Engineering an antibody Fv against an acyl carrier protein

The starting design is an antibody Fv that sits across a largely helical face of an acyl carrier protein from Nostocaceae. The structures and binding outcomes described here are all predictions, with no measured affinities behind them.

Target sequence: MTQQDIFNTVQAVVAKELANEQQKITLDANLIQDLGADYLDLIAMFQTLEDTFNTKIPHREAKQLVTVQQIVNYINQKVFI

Starting design: VH: QVQLVQSGAEVKKPGSSVKVSCKASGGTLSSSLISWVRQAPGQGLEWMGWIVPMFDKTNYAQKFQGRVIITADESSNTAYMELNSLKSEDTAVYYCAKFLVIMTIDGGGITYTQSTIWGQGTMVTVSS VL: DIVLTQTPLSLPVSLGDQASISCRSSQSLVDSKGHIRLHWYLQKPGQSPKLLIYKGHNRASGVPDRFSGSGSGTDFTLKISRVEAEDLGVYFCSQFSDNQPNTFGAGTKLELK

Predicted complex (target, then binder):
């Protein structure tokens, strides 16, 4: 899976769970402030990301992932280990 | 598979408090929303509040604000609901419920669906 | 608070019948992302509620395709195309969001004639 594949997949998950307009899903988009996420949306999104990438995202690390870029960077590190 | 196991039935006097536990197995509380719902005998479902341990966030129904405390202990993978200043109308079955996403694989590919699992319920009886 | 009004409150059926249960909300249940915040549960006697339909029309895991949800805005319907004995119980609609008090409908009892 390439870095572009990771971004495209994260973008699809975020678009499905948080927003209905894919053009708003930029790397610097803030999940709450820019994409309008509430807490249930964030939980569903993180659970979907865990299942999609077959990885765990511990609570302490998930709290720090507030932008799309941070999610992509986090997944990229997990996938290429 | 994820399961929620609640503490046993309790009999309480008016004015006392109750603390119901809800232990998760097959998953963690930190990546979940845990909701508390009660059902008085012969009546419908009433939402009390929820906790999102990941974000240290709680939300309580206005009716219970000031009387209910919902907490989670990540080390024991257990959520708690404490209801203070009990009255006879607090007699009910108390449920915890967990939100989760289910991955299903079929001939057409991978599908993500949502589900909510519920604990077995805890009967709390408040009587003199 | 958002009020959910279910009709009917009691629905007598024969096995094999179609069944239709309505839930009307006092406010739109479409959030800012276009998601429907209306869910359906079944509670069988002596059991915990079980999720059937989430976000208006999505079947939860393991729910047979004879169950379908429809509607948007304020008017929602749960349909059972062919009632089986295991479908008997009380059906609740529910709305859930983190910016409104969560609420349940009063329930619809599906029972044999």

Residues are numbered sequentially along each chain, not by an antibody numbering scheme. Heavy L33, heavy F99 and light F96 gather around target L40, while heavy M54 and F55 in CDR-H2 cover target Y39, L42, F46, H59, A62 and K63 between them. In CDR-H3, heavy V101 and Y112 lie along the target helix running from A44 to T52. The light chain faces target D38 and D41. Each variant is compared with the template, meaning the best design found up to that point.

Light D98→W is disfavored by the calculation. In the template, this CDR-L3 aspartate packs against target D38 and Y39 and hydrogen bonds to the Y39 backbone, despite the nearby negative charge of D38. The tryptophan variant has no reliably modelled pose, so the cause is uncertain, though loss of that hydrogen bond is a candidate.

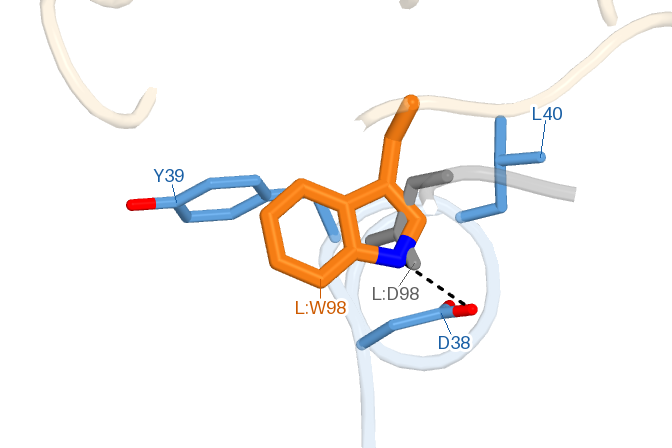
Light D98→W beside target D38, Y39 and L40, with the old side chain in gray, the new one in orange and target residues in blue. In every panel, a dashed line is a polar contact in that particular model; the text counts only contacts that most of the models share.

Heavy F99→Y leaves predicted affinity about the same. The CDR-H3 phenylalanine rests on target L40, I43 and A44, and its backbone hydrogen bonds to target Q47. Tyrosine merely grazes Q47, and the contacts do not explain why this retreat costs so little.

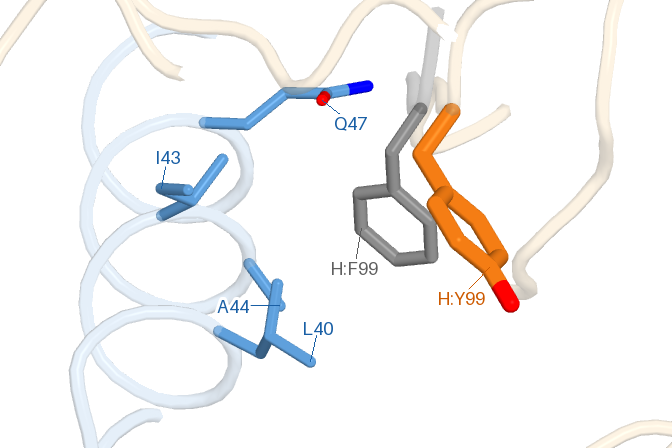
Heavy F99→Y with target L40, I43, A44 and Q47.

The double mutation heavy F55→V/light R37→K gives no clear predicted gain or loss. Heavy F55 packs against target Y39, L42 and K63, whereas light R37 in CDR-L1 only brushes target D38. The variant cannot be placed with confidence, so little can be said of either new side chain.

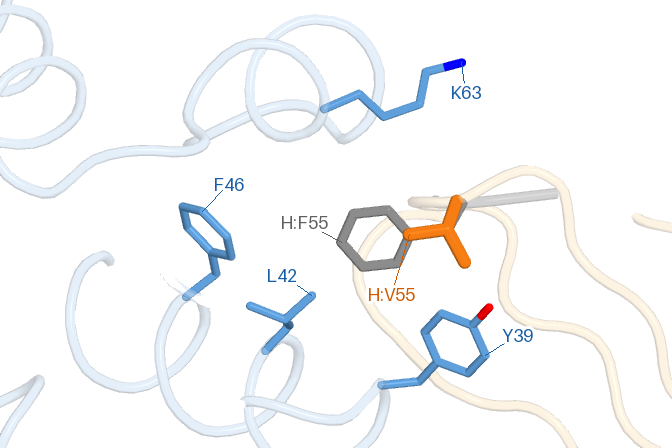
Heavy F55→V with target Y39, L42, F46 and K63.

With light H35→K, predicted affinity increases sharply. The CDR-L1 histidine makes only glancing contact with target E17 and D41. Lysine forms salt bridges with target D38 and D41, packs against D41 and hydrogen bonds to the backbone of target G36. Its longer reach and dependable positive charge probably suit this acidic patch better than a mostly neutral histidine does. This variant becomes the template.

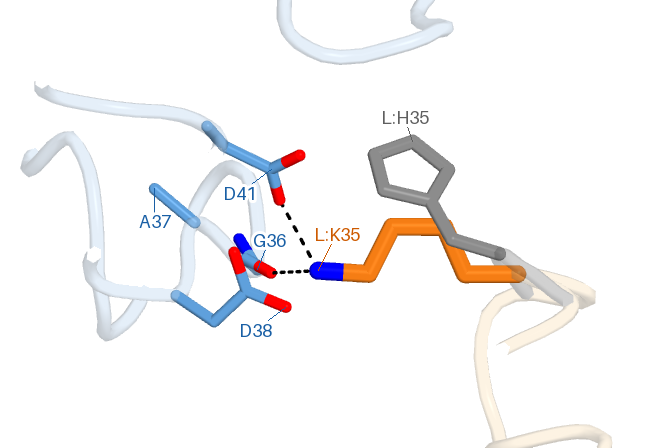
Light H35→K with target G36, A37, D38 and D41, the old binder laid onto the new pose.

Heavy Q114→R brings a large predicted gain. The CDR-H3 glutamine scarcely reaches target E17 and A44, but arginine forms salt bridges with target E17 and D41 and hydrogen bonds to the E17 backbone. A guanidinium group can donate hydrogen bonds in several directions, which likely helps it span these acids. Elsewhere, heavy V52 shifts from target I43 to Y39, and heavy M54 leaves target A62. The arginine joins light K35 in the template.

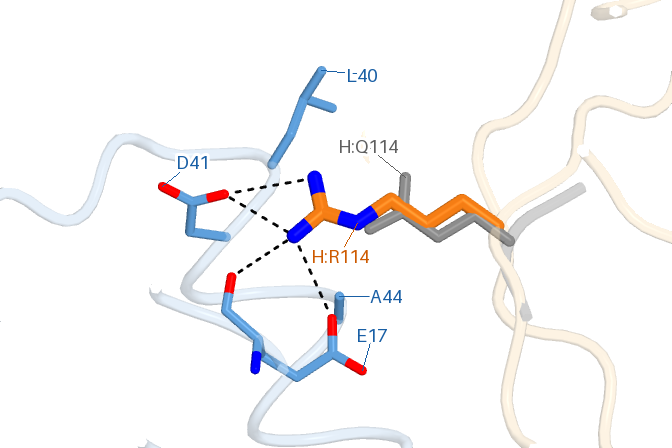
Heavy Q114→R with target E17, L40, D41 and A44.

The calculation favors heavy S30→M/F99→W. In CDR-H1, methionine packs against target H59, which serine only skims in the template. Tryptophan keeps the phenylalanine's contact with target L40 but gives up I43 and A44. Meanwhile, heavy M54 picks up target A62 and K63, and heavy E74 in the framework forms a salt bridge with target R60. Closer packing around H59 may contribute, but neither mutation is tested alone, so the credit cannot be divided. Both are carried forward.

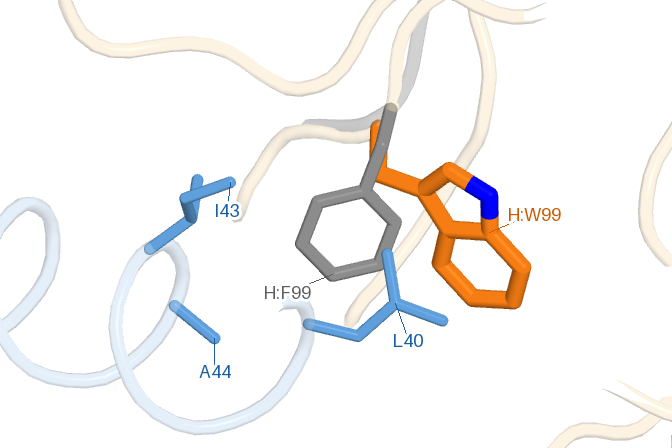
Heavy F99→W with target L40, I43 and A44.

Heavy F55→V, now on its own, is essentially neutral in the calculation. The smaller valine keeps target Y39 but no longer reaches L42 or K63. Neighboring heavy M54 takes up target L42 and F46, and light K55 gains a salt bridge with target D38, which may compensate. The template retains phenylalanine.

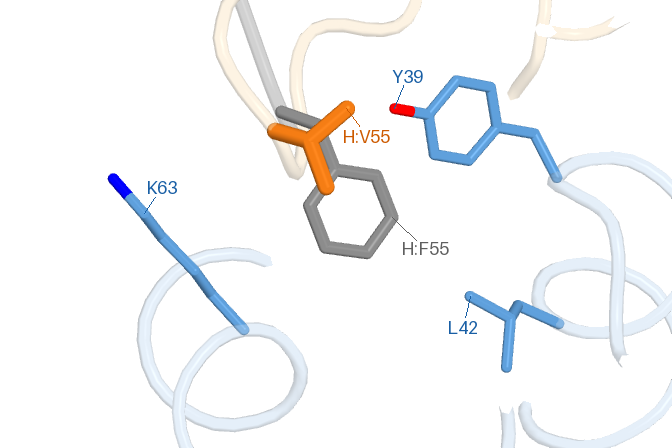
Heavy F55→V with target Y39, L42 and K63.

Predicted affinity hardly moves with light F96→L. The CDR-L3 phenylalanine touches target D38 and L40; leucine holds only L40, while heavy M54 gains target F46. Nonpolar contact with L40 appears sufficient here, with no need for an aromatic ring.

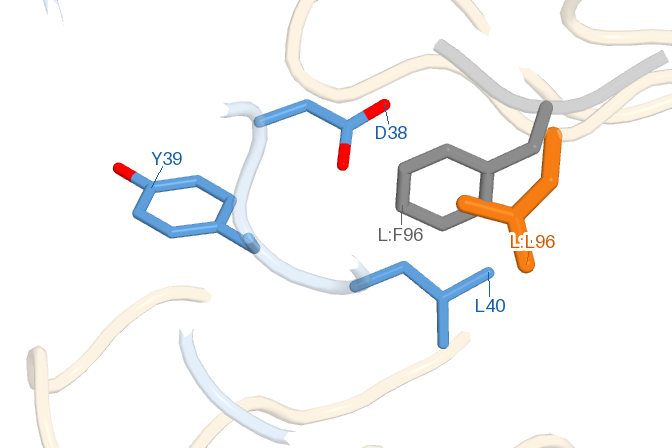
Light F96→L with target D38, Y39 and L40.

Light D98→P produces a predicted loss. Proline still packs against target D38, but both the packing on target Y39 and the hydrogen bond to its backbone disappear. Light K33 also loses target L35. Proline has no polar side chain, and the missing hydrogen bond plausibly outweighs any relief from charge repulsion.

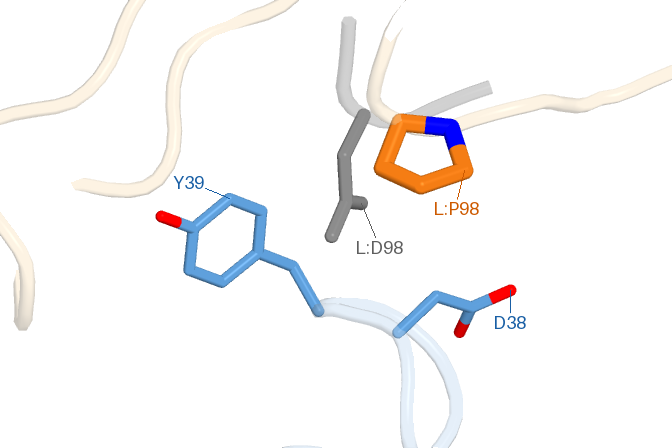
Light D98→P with target D38 and Y39.

Heavy Y112→F/light Y54→T is neither favored nor disfavored. Without the hydroxyl, heavy residue 112 loses its hydrogen bonds to target T52, but it keeps its packing on target T48 and D51 and its backbone hydrogen bond to target K16. In the light framework, threonine gives up the tyrosine's faint contact with K16. Heavy R114 gains packing on target D41, and light K35 a salt bridge with target D38. The T52 bonds look dispensable, although these other changes could mask a cost.

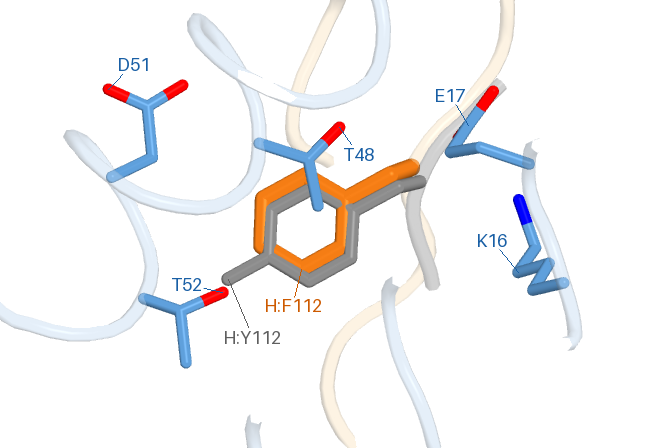
Heavy Y112→F with target K16, E17, T48, D51 and T52.

For heavy L100→V, the calculation shows little difference. Either side chain at this CDR-H3 position only grazes target Q47, so shortening it presumably sacrifices little. New contacts of heavy M54 with target F46 and light K35 with target G36 bring no evident benefit.

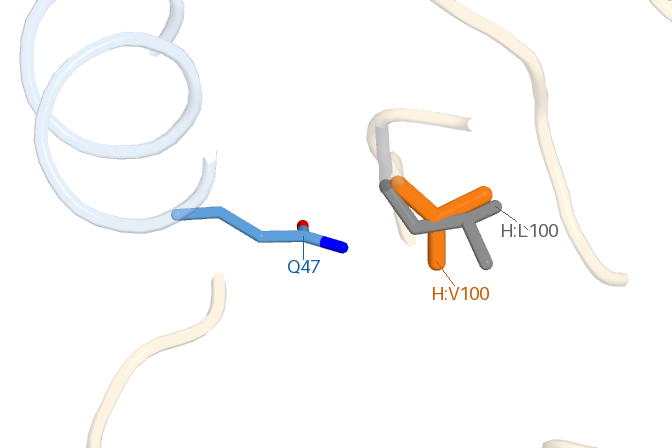
Heavy L100→V with target Q47.

Light D98→E keeps predicted affinity near that of the template. Glutamate reproduces the aspartate's packing on target D38 and Y39, its hydrogen bond to the Y39 backbone and its proximity to a like charge. Light K33 again loses target L35, which suggests that this loss is not what penalizes the proline variant.

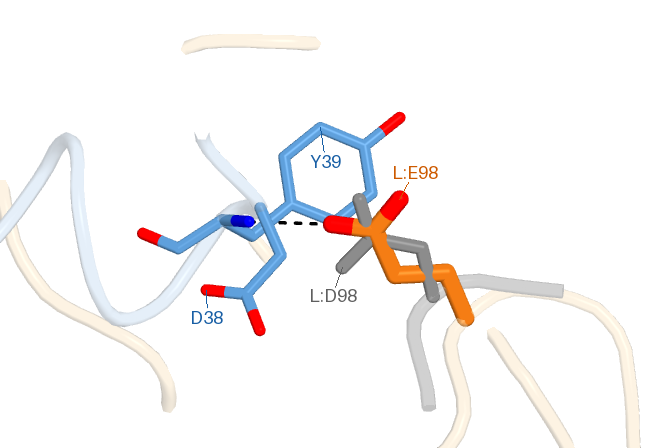
Light D98→E with target D38 and Y39.

Heavy L33→P is strongly disfavored. Proline at this CDR-H1 position keeps the leucine's contact with target L40 and adds I43, which heavy M54 also now touches. However, M54 leaves target K63, and heavy R114 loses both its hydrogen bond to the target E17 backbone and its packing on A44. Proline restricts the backbone and lacks an amide hydrogen, so it may disturb the surrounding loops even while its own packing looks adequate.

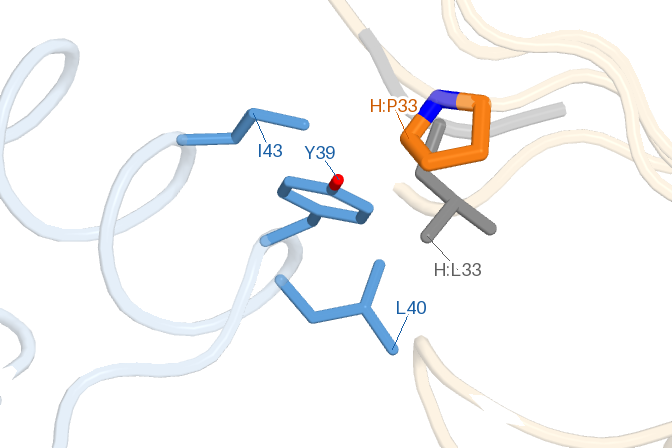
Heavy L33→P with target Y39, L40 and I43.

Predicted affinity decreases steeply with light D98→L. Leucine still packs against target D38 and Y39, and heavy M54 gains target F46, but the hydrogen bond to the Y39 backbone is gone. Of the replacements tried here, only glutamate preserves predicted affinity. The position therefore seems to need a hydrogen bond acceptor, even one that sits beside a like charge.

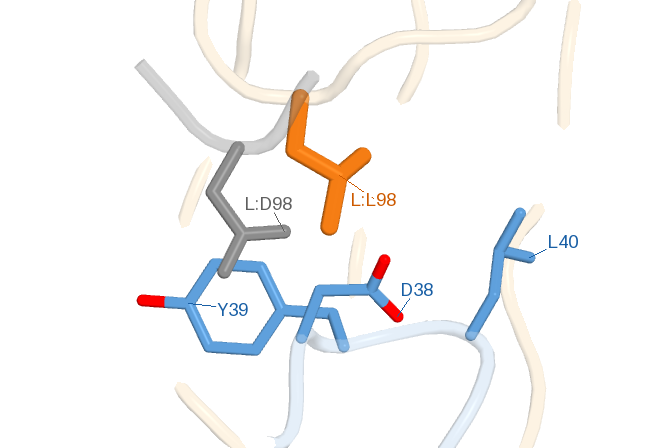
Light D98→L with target D38, Y39 and L40.

Heavy S32→D yields no appreciable predicted change. The CDR-H1 serine lightly touches target I43, and aspartate lightly touches I43 and Q47. The new charge finds no partner on the target, consistent with a peripheral position. The template is unchanged.

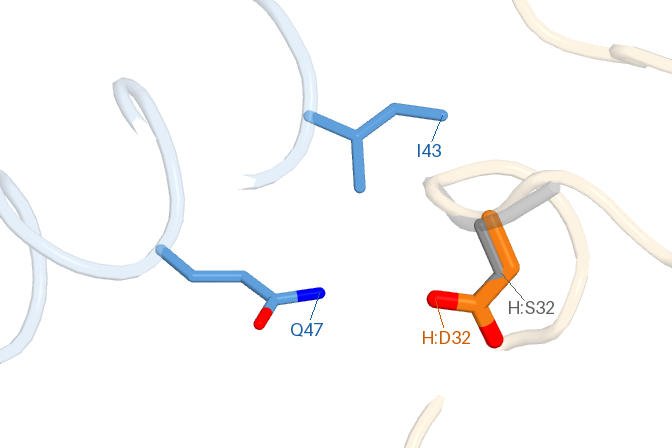
Heavy S32→D with target I43 and Q47.

The best design overall combines heavy S30→M/F99→W/Q114→R with light H35→K. Its interface is modelled with confidence, and its predicted affinity is far above that of the starting design.

Final design: VH: QVQLVQSGAEVKKPGSSVKVSCKASGGTLMSSLISWVRQAPGQGLEWMGWIVPMFDKTNYAQKFQGRVIITADESSNTAYMELNSLKSEDTAVYYCAKWLVIMTIDGGGITYTRSTIWGQGTMVTVSS VL: DIVLTQTPLSLPVSLGDQASISCRSSQSLVDSKGKIRLHWYLQKPGQSPKLLIYKGHNRASGVPDRFSGSGSGTDFTLKISRVEAEDLGVYFCSQFSDNQPNTFGAGTKLELK

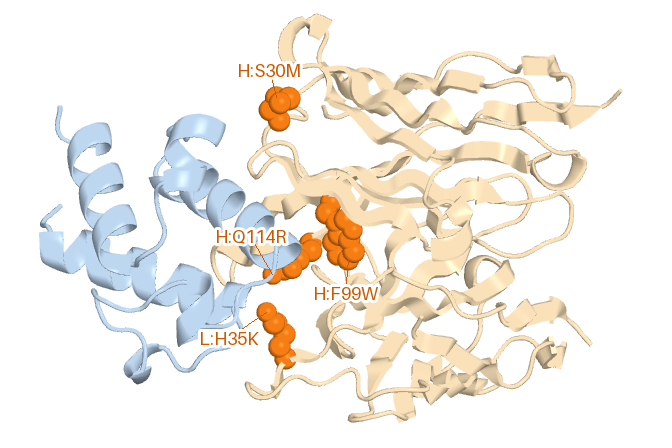
The final complex, with the target in pale blue, the binder in pale orange and the side chains that differ from the start as orange spheres.

Above all, the predictions favor long, positively charged side chains facing target E17, D38 and D41. Lysine at light 35 and arginine at heavy 114 supply them, each also hydrogen bonding to the target backbone. Next to this acidic patch, target L40 takes nonpolar packing from heavy 33, heavy 99 and light 96, while CDR-H2 covers target Y39 and heavy V101 and Y112 follow the adjoining helix. Methionine at heavy 30, against target H59, and tryptophan at heavy 99 are favored as a pair. Heavy 32, 55 and 100 and light 96 tolerate the mutations tried.

The calculations argue against proline at heavy 33 and against tryptophan, proline or leucine at light 98. There they favor aspartate or glutamate, apparently because the hydrogen bond to the target Y39 backbone is worth more than escaping the charge of target D38.